Sequence variants of a minibinder against phosphoenolpyruvate–glycerone phosphotransferase

The target is a phosphoenolpyruvate–glycerone phosphotransferase from the Terrabacteria group, or possibly one domain of it. Its binding site is a largely helical surface on which hydrophobic side chains lie among acidic ones.

Target sequence: MIGLAIISHSEKLAEGAAELTREMAQDVPVSFAGGTVDGRLGSSLEKIICAIESVYSDDGVIILFDLGSSVMTAEVAIENMEEYKRSKIHIVDAPLVEGAIVAAIEISSGKSIQEVLDTLKAYKLNKY

Starting binder, 64 residues: GAREREEYIEEAKARLRKKKVSPFAYDFFIHLLRSNPFPPARAVTERFLARQDELDERRRRAAQ

The two are predicted to dock like this:
Amino acid sequence: MIGLAIISHSEKLAEGAAELTREMAQDVPVSFAGGTVDGRLGSSLEKIICAIESVYSDDGVIILFDLGSSVMTAEVAIENMEEYKRSKIHIVDAPLVEGAIVAAIEISSGKSIQEVLDTLKAYKLNKY
Amino acid sequence: GAREREEYIEEAKARLRKKKVSPFAYDFFIHLLRSNPFPPARAVTERFLARQDELDERRRRAAQ
């Protein structure tokens, strides 16, 4: 089953987004990561790697994020993974909450990774 | 256009209430249908409702 990883500068925000997402699709693997290792606002490479790996399968992982700087850390996390996993992990530019929930509904409905990615394109944000 | 979207929203409200979805799920789909491109939002809403129908069918079979 495709997994979802929710990444944010805030652990509380990432956890809350995961809570809402699980409400909408209880059978979908959902993980989250946010904040530094000591609980401040920011990013932790180790937390992000663990979140991705905790939901990883051969079906792949979709990553949702809050802001562009989270993308940079998520990209580094993917580069730190085994080569065969990297092509199955996708960072998606969609609204964090709406994107995670839409993705979860699609995964629960049995859509392929490409079908889920195509659906999420409809929610792409215009970021500066 | 706007009439088709609003007509579908009223249909979706009734179907979501009938399925007794959580208050959050109800609010989410009304938000999605009002705030996003209509064809994709409708498609996602239909998939959710179809999944609820499938789960209801499984429950009926398990109770027999």
């Amino acid at each position: 089953m495709i997994g979802l990883a929710i990444i944010s500068h805030s652990e509380k925000l990432a956890e809350g987004a995961a809570e809402l997402t699980r409400e909408m699709a209880q059978d979908v693997p959902v993980s989250f990561a946010g904040g530094t290792v000591d609980g401040r606002l920011g990013s932790s490479l180790e937390k992000i790697i663990c979140a991705i790996e905790s939901v990883y399968s051969d079906d792949g992982v979709i990553i949702l994020f809050d802001l562009g700087s989270s993308v940079m850390t998520a990209e580094v996390a993917i580069e730190n993974m085994e080569e065969y996993k990297r092509s199955k992990i996708h960072i998606v530019d969609a609204p964090l909450v709406e994107g995670a929930i839409v993705a979860a509904i699609e995964i629960s409905s049995g859509k392929s990774i490409q079908e889920v990615l195509d659906t999420l394109k409809a929610y792409k944000l215009n970021k500066y | 256009g706007a009439r088709e979207r609003e007509e579908y929203i009223e249909e979706a409200k009734a179907r979501l209430r009938k399925k007794k979805v959580s208050p959050f799920a109800y609010d989410f789909f009304i938000h999605l249908l009002r705030s996003n491109p209509f064809p994709p939002a409708r498609a996602v809403t239909e998939r959710f409702l179809a999944r609820q129908d499938e789960l209801d069918e499984r429950r009926r079979r398990a109770a027999q």

The hydrophobic part of the site includes target L20, M24, I101, V102, I105, A122 and Y123, and the acidic part comprises target E23, D27, E98 and E106. The binder meets this surface with its second and third helices and neighbouring loops. All structures and changes in binding described here are computational predictions, and none has been observed in an experiment. Each round mutates the best design so far, called the parent sequence, and is compared with it.

Round 1. F24L replaces a ring in binder helix 2 that lies against target L20, M24 and I101. The variant ranks lower. It cannot be placed on the target with confidence, so the idea that leucine is too small for this patch remains an inference.

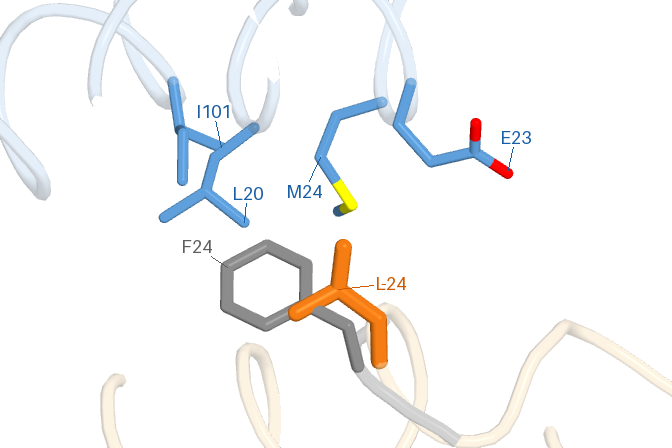
F24L beside target L20, E23, M24 and I101, with the old side chain in gray, the new one in orange and target residues in blue. In every panel, a dashed line is a polar contact in that particular model; the text goes by what most predictions agree on, which may be fewer bonds.

Round 2. S35L alters a binder loop serine with no lasting target contact. Predicted affinity is higher, and the mutation enters the parent sequence. The leucine only grazes target E98 and Y123, but its neighbours shift: binder P37 settles against target A122 and Y123, and the backbone of binder A41 hydrogen-bonds to that tyrosine, while binder N36 leaves it. The benefit may come from a better seated loop.

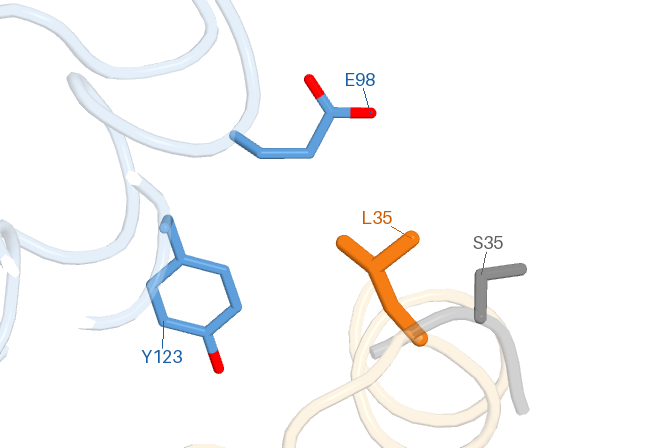
S35L with target E98 and Y123.

Round 3. F24I puts a branched aliphatic residue in place of the ring covering target L20, M24 and I101. The predicted effect is negative. Isoleucine reaches only target E23, which suggests that it cannot span the hydrophobic patch as phenylalanine does.

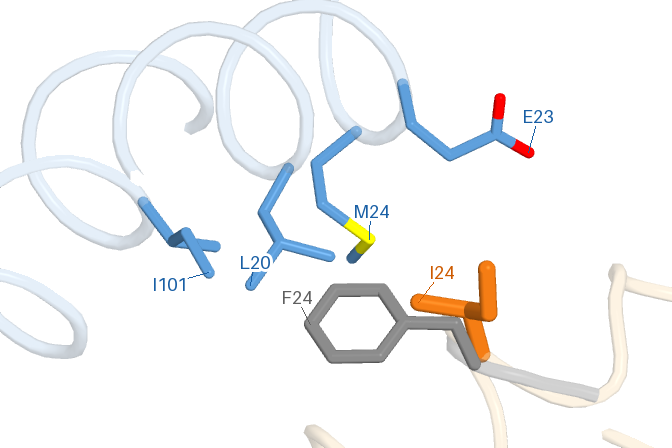
F24I near target L20, E23, M24 and I101.

Round 4. A41I enlarges a residue in binder helix 3 whose backbone hydrogen-bonds to target Y123. This design is expected to be a far weaker binder. No reliable bound arrangement emerges, though one possibility is that the larger side chain crowds a close approach.

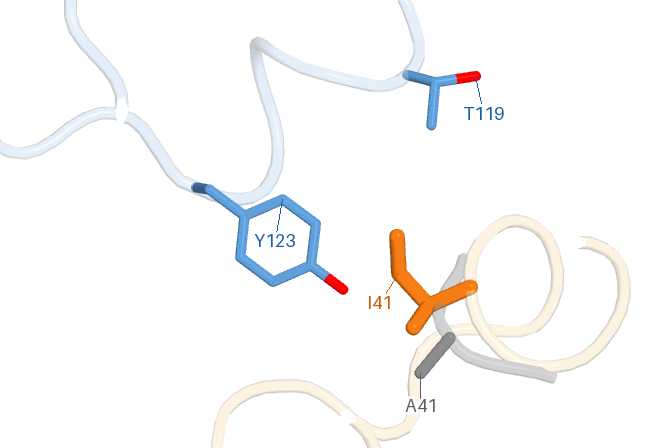
A41I with target T119 and Y123.

Round 5. R47S/R51K changes two arginines in binder helix 3. The first forms a salt bridge with target E106 and lies against target S109 and the positively charged K111, while the second pairs with target D27. The variant ranks higher and becomes the parent sequence. Lysine keeps the bridge to target D27, serine only skims the surface, and binder V44 gains contact with target E106. Relief of repulsion from target K111 is plausible, but neither mutation is tested alone.

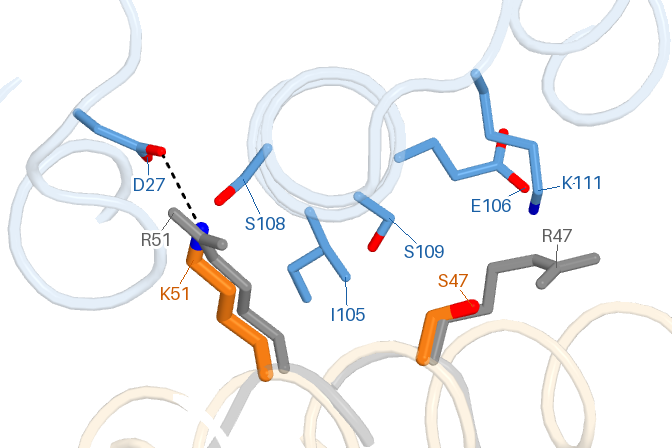
R47S/R51K among target D27, I105, E106, S109 and K111.

Round 6. F29I replaces a ring in binder helix 2 that touches target M24 and I105. The predicted effect is positive, so the mutation is carried forward. Isoleucine keeps only the methionine contact, and the contacts do not explain the gain.

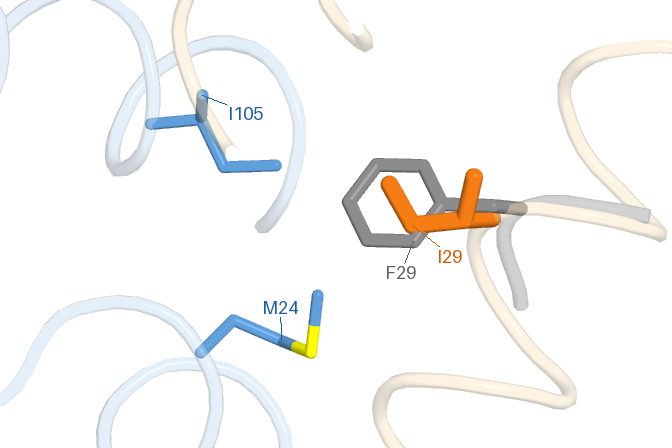
F29I beside target M24 and I105.

Round 7. F28Y/F48L alters two binder rings, the first resting on target M24, E98 and I101 and the second on target M24 and I105. Predicted affinity is much lower. Tyrosine keeps the same partners, leucine retains only target I105, and binder L35 and P37 lose target Y123. Burying a hydroxyl could be costly, as could thinner cover over the methionine, and the two effects cannot be separated.

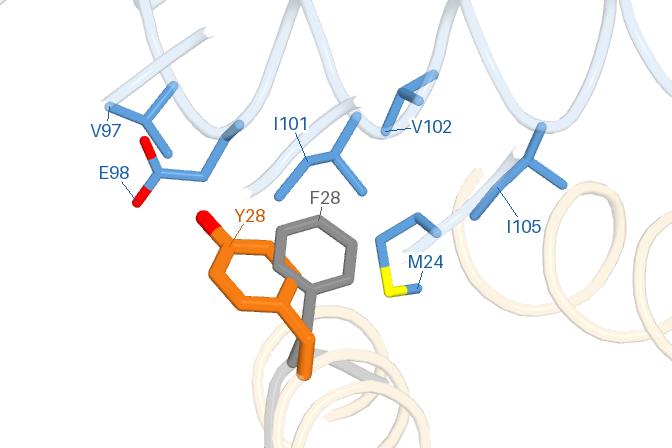
F28Y with target M24, E98, I101 and their neighbours.

Round 8. K51Y replaces the binder lysine that forms a salt bridge with target D27. The design ranks lower. Tyrosine touches target A25 and S108 and hydrogen-bonds to target D27 and the backbone of target Q26, while binder R58 takes up a salt bridge to the aspartate. These additions apparently fail to offset losing the lysine's charge pair and the hold of binder P37 on target Y123.

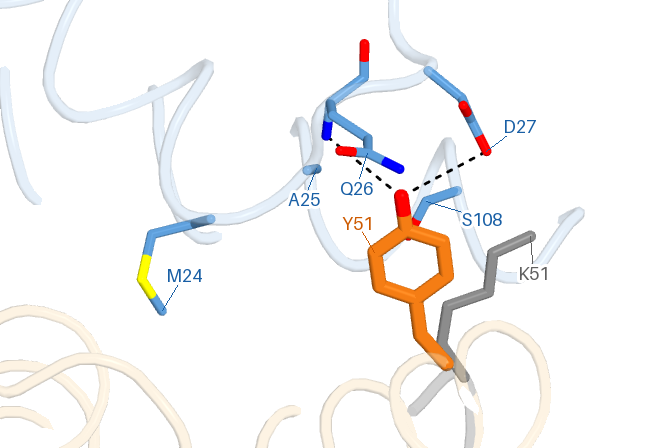
K51Y near target A25, Q26, D27 and S108.

Round 9. L35S/P40A changes a loop leucine and a helix 3 proline of the binder, both in contact with target Y123. The predicted effect is strongly negative. The smaller residues make only glancing contacts, and binder P37 leaves target A122 and Y123 as binder L32 and N36 meet the tyrosine. This resembles a reversal of the loop shift in round 2, although either mutation may contribute.

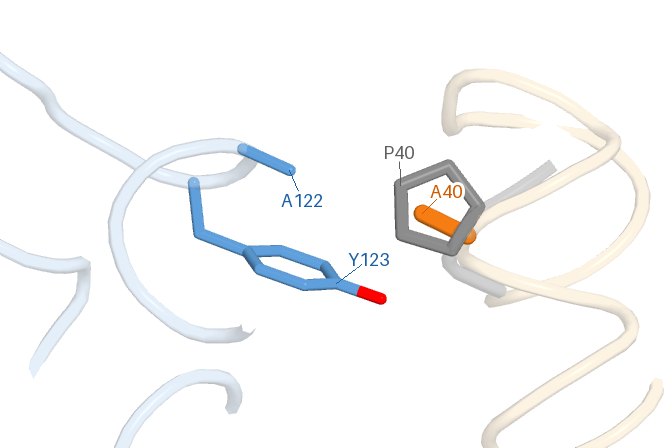
P40A with target A122 and Y123.

Round 10. S47H/R58A acts on binder helix 3, where the serine lightly brushes target I105, S109 and K111 and the arginine has no consistent target partner. A weaker binder is expected. Histidine hydrogen-bonds to target E106 and lies against target K111, and alanine makes no stable contact. Binder P37 loses target Y123, which may outweigh the local gain, but the responsible mutation is unknown.

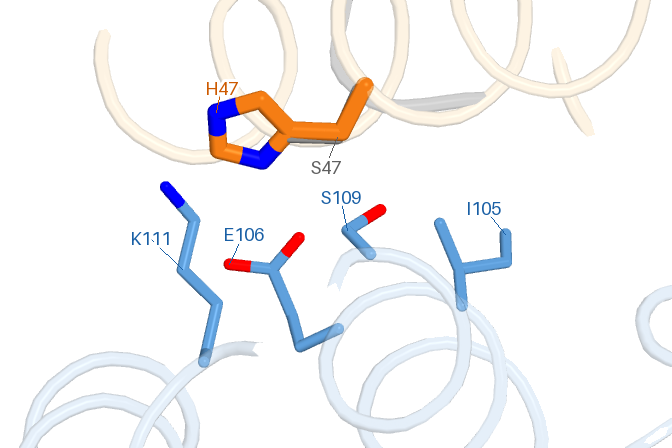
S47H beside target I105, E106, S109 and K111.

Round 11. H31R replaces a histidine in binder helix 2 that rests against target E98 and hydrogen-bonds to it. The variant ranks far lower. Despite its complementary charge, arginine finds no stable partner, and binder L32, L35 and P37 lose target V102, Y123 and A122, respectively. The fit to the glutamate probably depends on the length and shape of histidine.

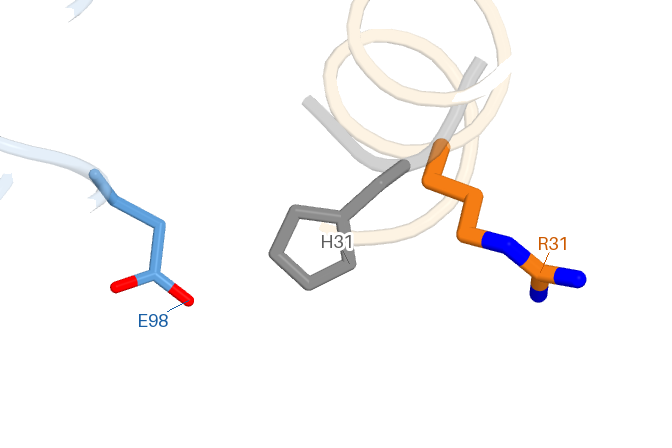
H31R with target E98.

Round 12. A25L/V44M enlarges binder A25, which touches target M24, and binder V44, which sits against target V102, I105 and E106. Predicted affinity is far lower. The bound position is too uncertain for contacts to be assigned. Either substitution might overfill a closely fitted part of the interface.

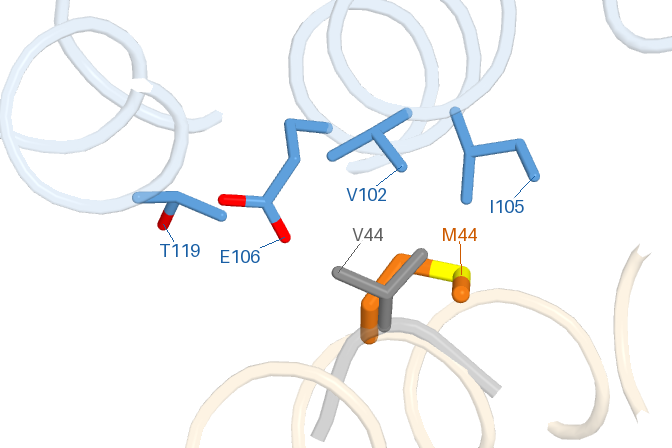
V44M near target V102, I105, E106 and T119.

Round 13. H31S puts a short polar residue in place of the binder histidine bonded to target E98. The predicted effect is large and negative. Serine holds no target contact, and binder L35 and P37 again lose interactions. Since both a longer and a shorter hydrogen-bond donor miss the glutamate, geometry is the likely requirement.

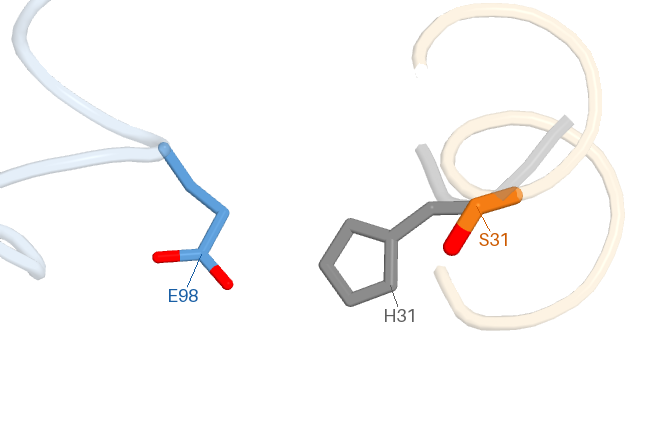
H31S beside target E98.

Round 14. V44E introduces a charge in binder helix 3, where valine meets target V102, I105 and E106. The result is expected to be a much weaker binder. Glutamate loses target I105 and lies near the similarly negative target E106, while binder L35 and P37 release target Y123. Repulsion and the cost of shielding a carboxylate from water are both likely causes.

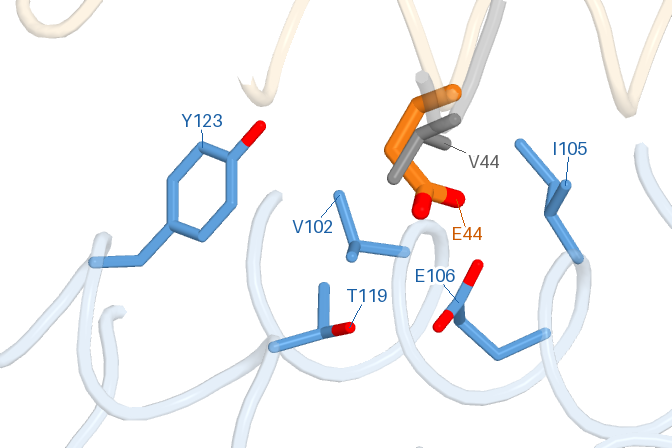
V44E among target V102, I105, E106 and Y123.

Round 15. F24V/F28K replaces two rings of binder helix 2 that together cover target L20, E23, M24, E98 and I101. The pair ranks far lower. No dependable model of the complex results. Valine presumably covers too little surface and lysine may bring charge into a mostly nonpolar patch, but their shares are unresolved.

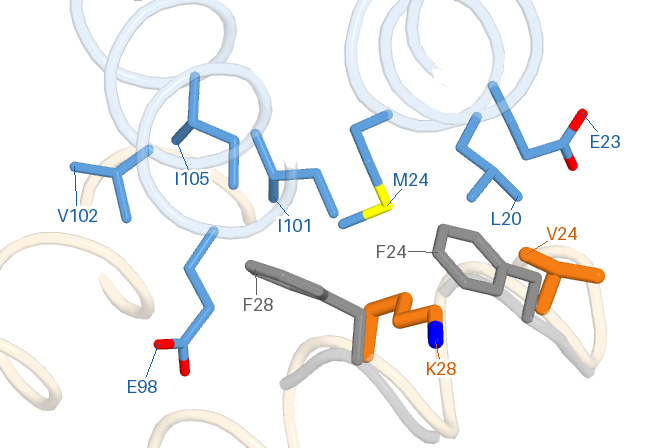
F24V/F28K with target L20, E23, M24, E98 and I101.

Round 16. F24L/P40S changes the binder ring on target L20, E23, M24 and I101, along with the proline on target Y123. Predicted affinity is much lower. Leucine touches only target E23. Serine hydrogen-bonds to target Y123, but the backbone bonds from binder P37 and A41 to that residue disappear, so both regions of the interface seem to suffer.

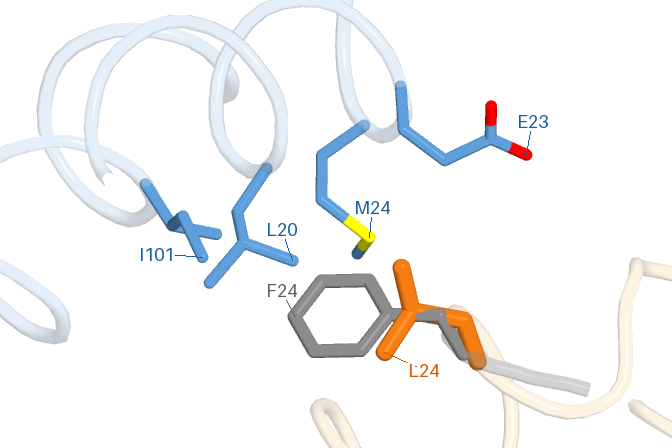
F24L near target L20, E23, M24 and I101.

Round 17. F24I/F28W shrinks the binder residue on target L20, E23, M24 and I101 and enlarges its neighbour on target M24, E98 and I101. A far weaker binder is expected. Isoleucine again keeps only target E23, while tryptophan extends to target L20 and V97. Binder P37 loses target Y123 and binder V44 loses target V102. The larger ring does not appear to make up for the missing one, and may itself disturb the fit.

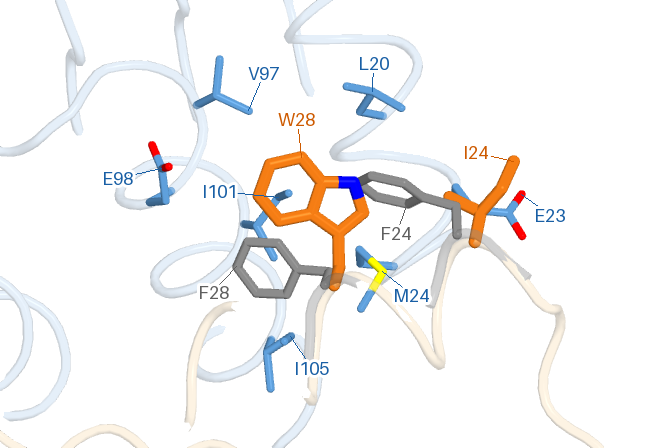
F24I/F28W with target L20, E23, M24, V97, E98 and I101.

Round 18. P40A changes only the proline of binder helix 3 that rests on target Y123. The predicted effect is negative. Alanine still touches the tyrosine, but binder L35 and P37 lose it as binder L32 moves in. The rigidity of proline may help position the preceding loop. The larger drop in round 9 suggests that L35S carries an additional cost.

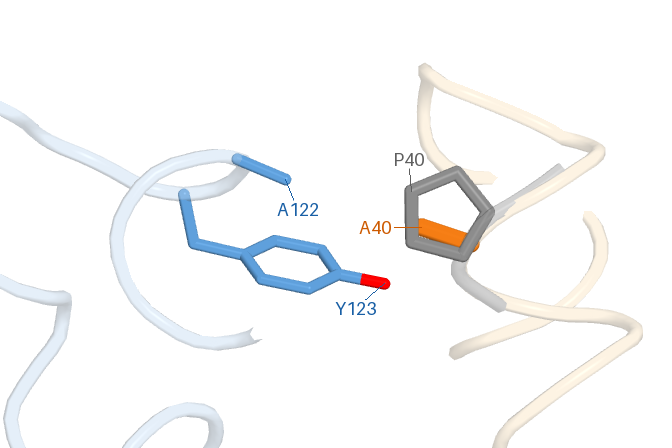
P40A beside target A122 and Y123.

Round 19. S22R/H31R replaces a binder loop serine hydrogen-bonded to target E23 and the histidine bonded to target E98. The variant ranks far lower. Binder R22 forms a salt bridge with target E23, but binder R31 has no lasting partner, and binder L35 and P37 lose contacts. H31R alone gives a large drop in round 11 and could account for this one, leaving the effect of S22R uncertain.

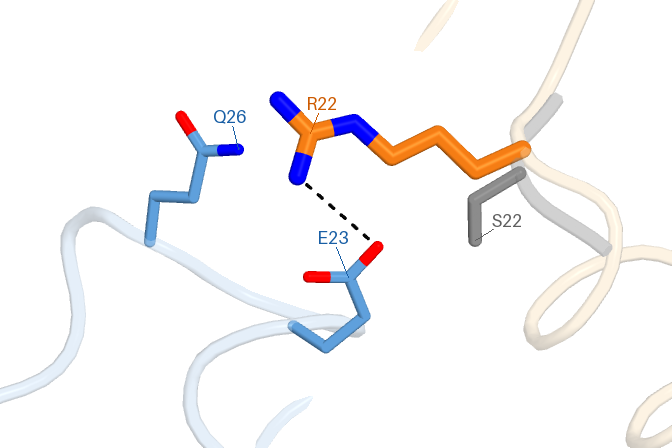
S22R with target E23 and Q26.

The best design overall is the parent sequence established in round 6, which carries F29I/S35L/R47S/R51K. It ranks far higher than the starting binder, and its interface is predicted with confidence.

Final binder: GAREREEYIEEAKARLRKKKVSPFAYDFIIHLLRLNPFPPARAVTESFLAKQDELDERRRRAAQ

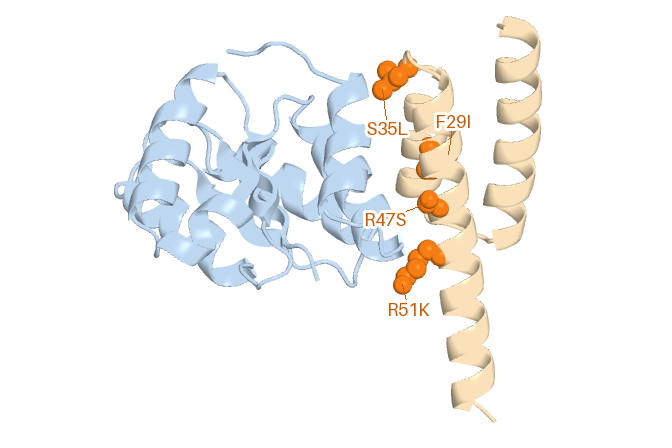
The final complex, with the target in pale blue, the binder in pale orange and side chains that differ from the start as orange spheres.

The predictions favor a binder that covers target L20, M24, I101, V102 and I105 with closely fitted hydrophobic side chains. Phenylalanine at binder position 24 is preferred to leucine or isoleucine, isoleucine at 29 to phenylalanine, and valine at 44 to glutamate. Binder A25, F28 and F48 add to this surface and are best retained, though the evidence for them comes only from paired mutations.

Around this core, the predictions favor histidine at binder position 31 for target E98, and a small serine at 47 combined with a lysine at 51 that pairs with target D27. Target Y123 is best held by binder L35, P37, P40 and the backbone of a small residue at 41, an arrangement that loosens in many lower-ranking variants. The changes to avoid are loss of the core aromatic rings, replacement of binder H31 or P40, added bulk at binder position 41, and negative charge at 44 beside target E106. Extra local contacts are a poor guide to predicted affinity when they come with losses elsewhere in the interface.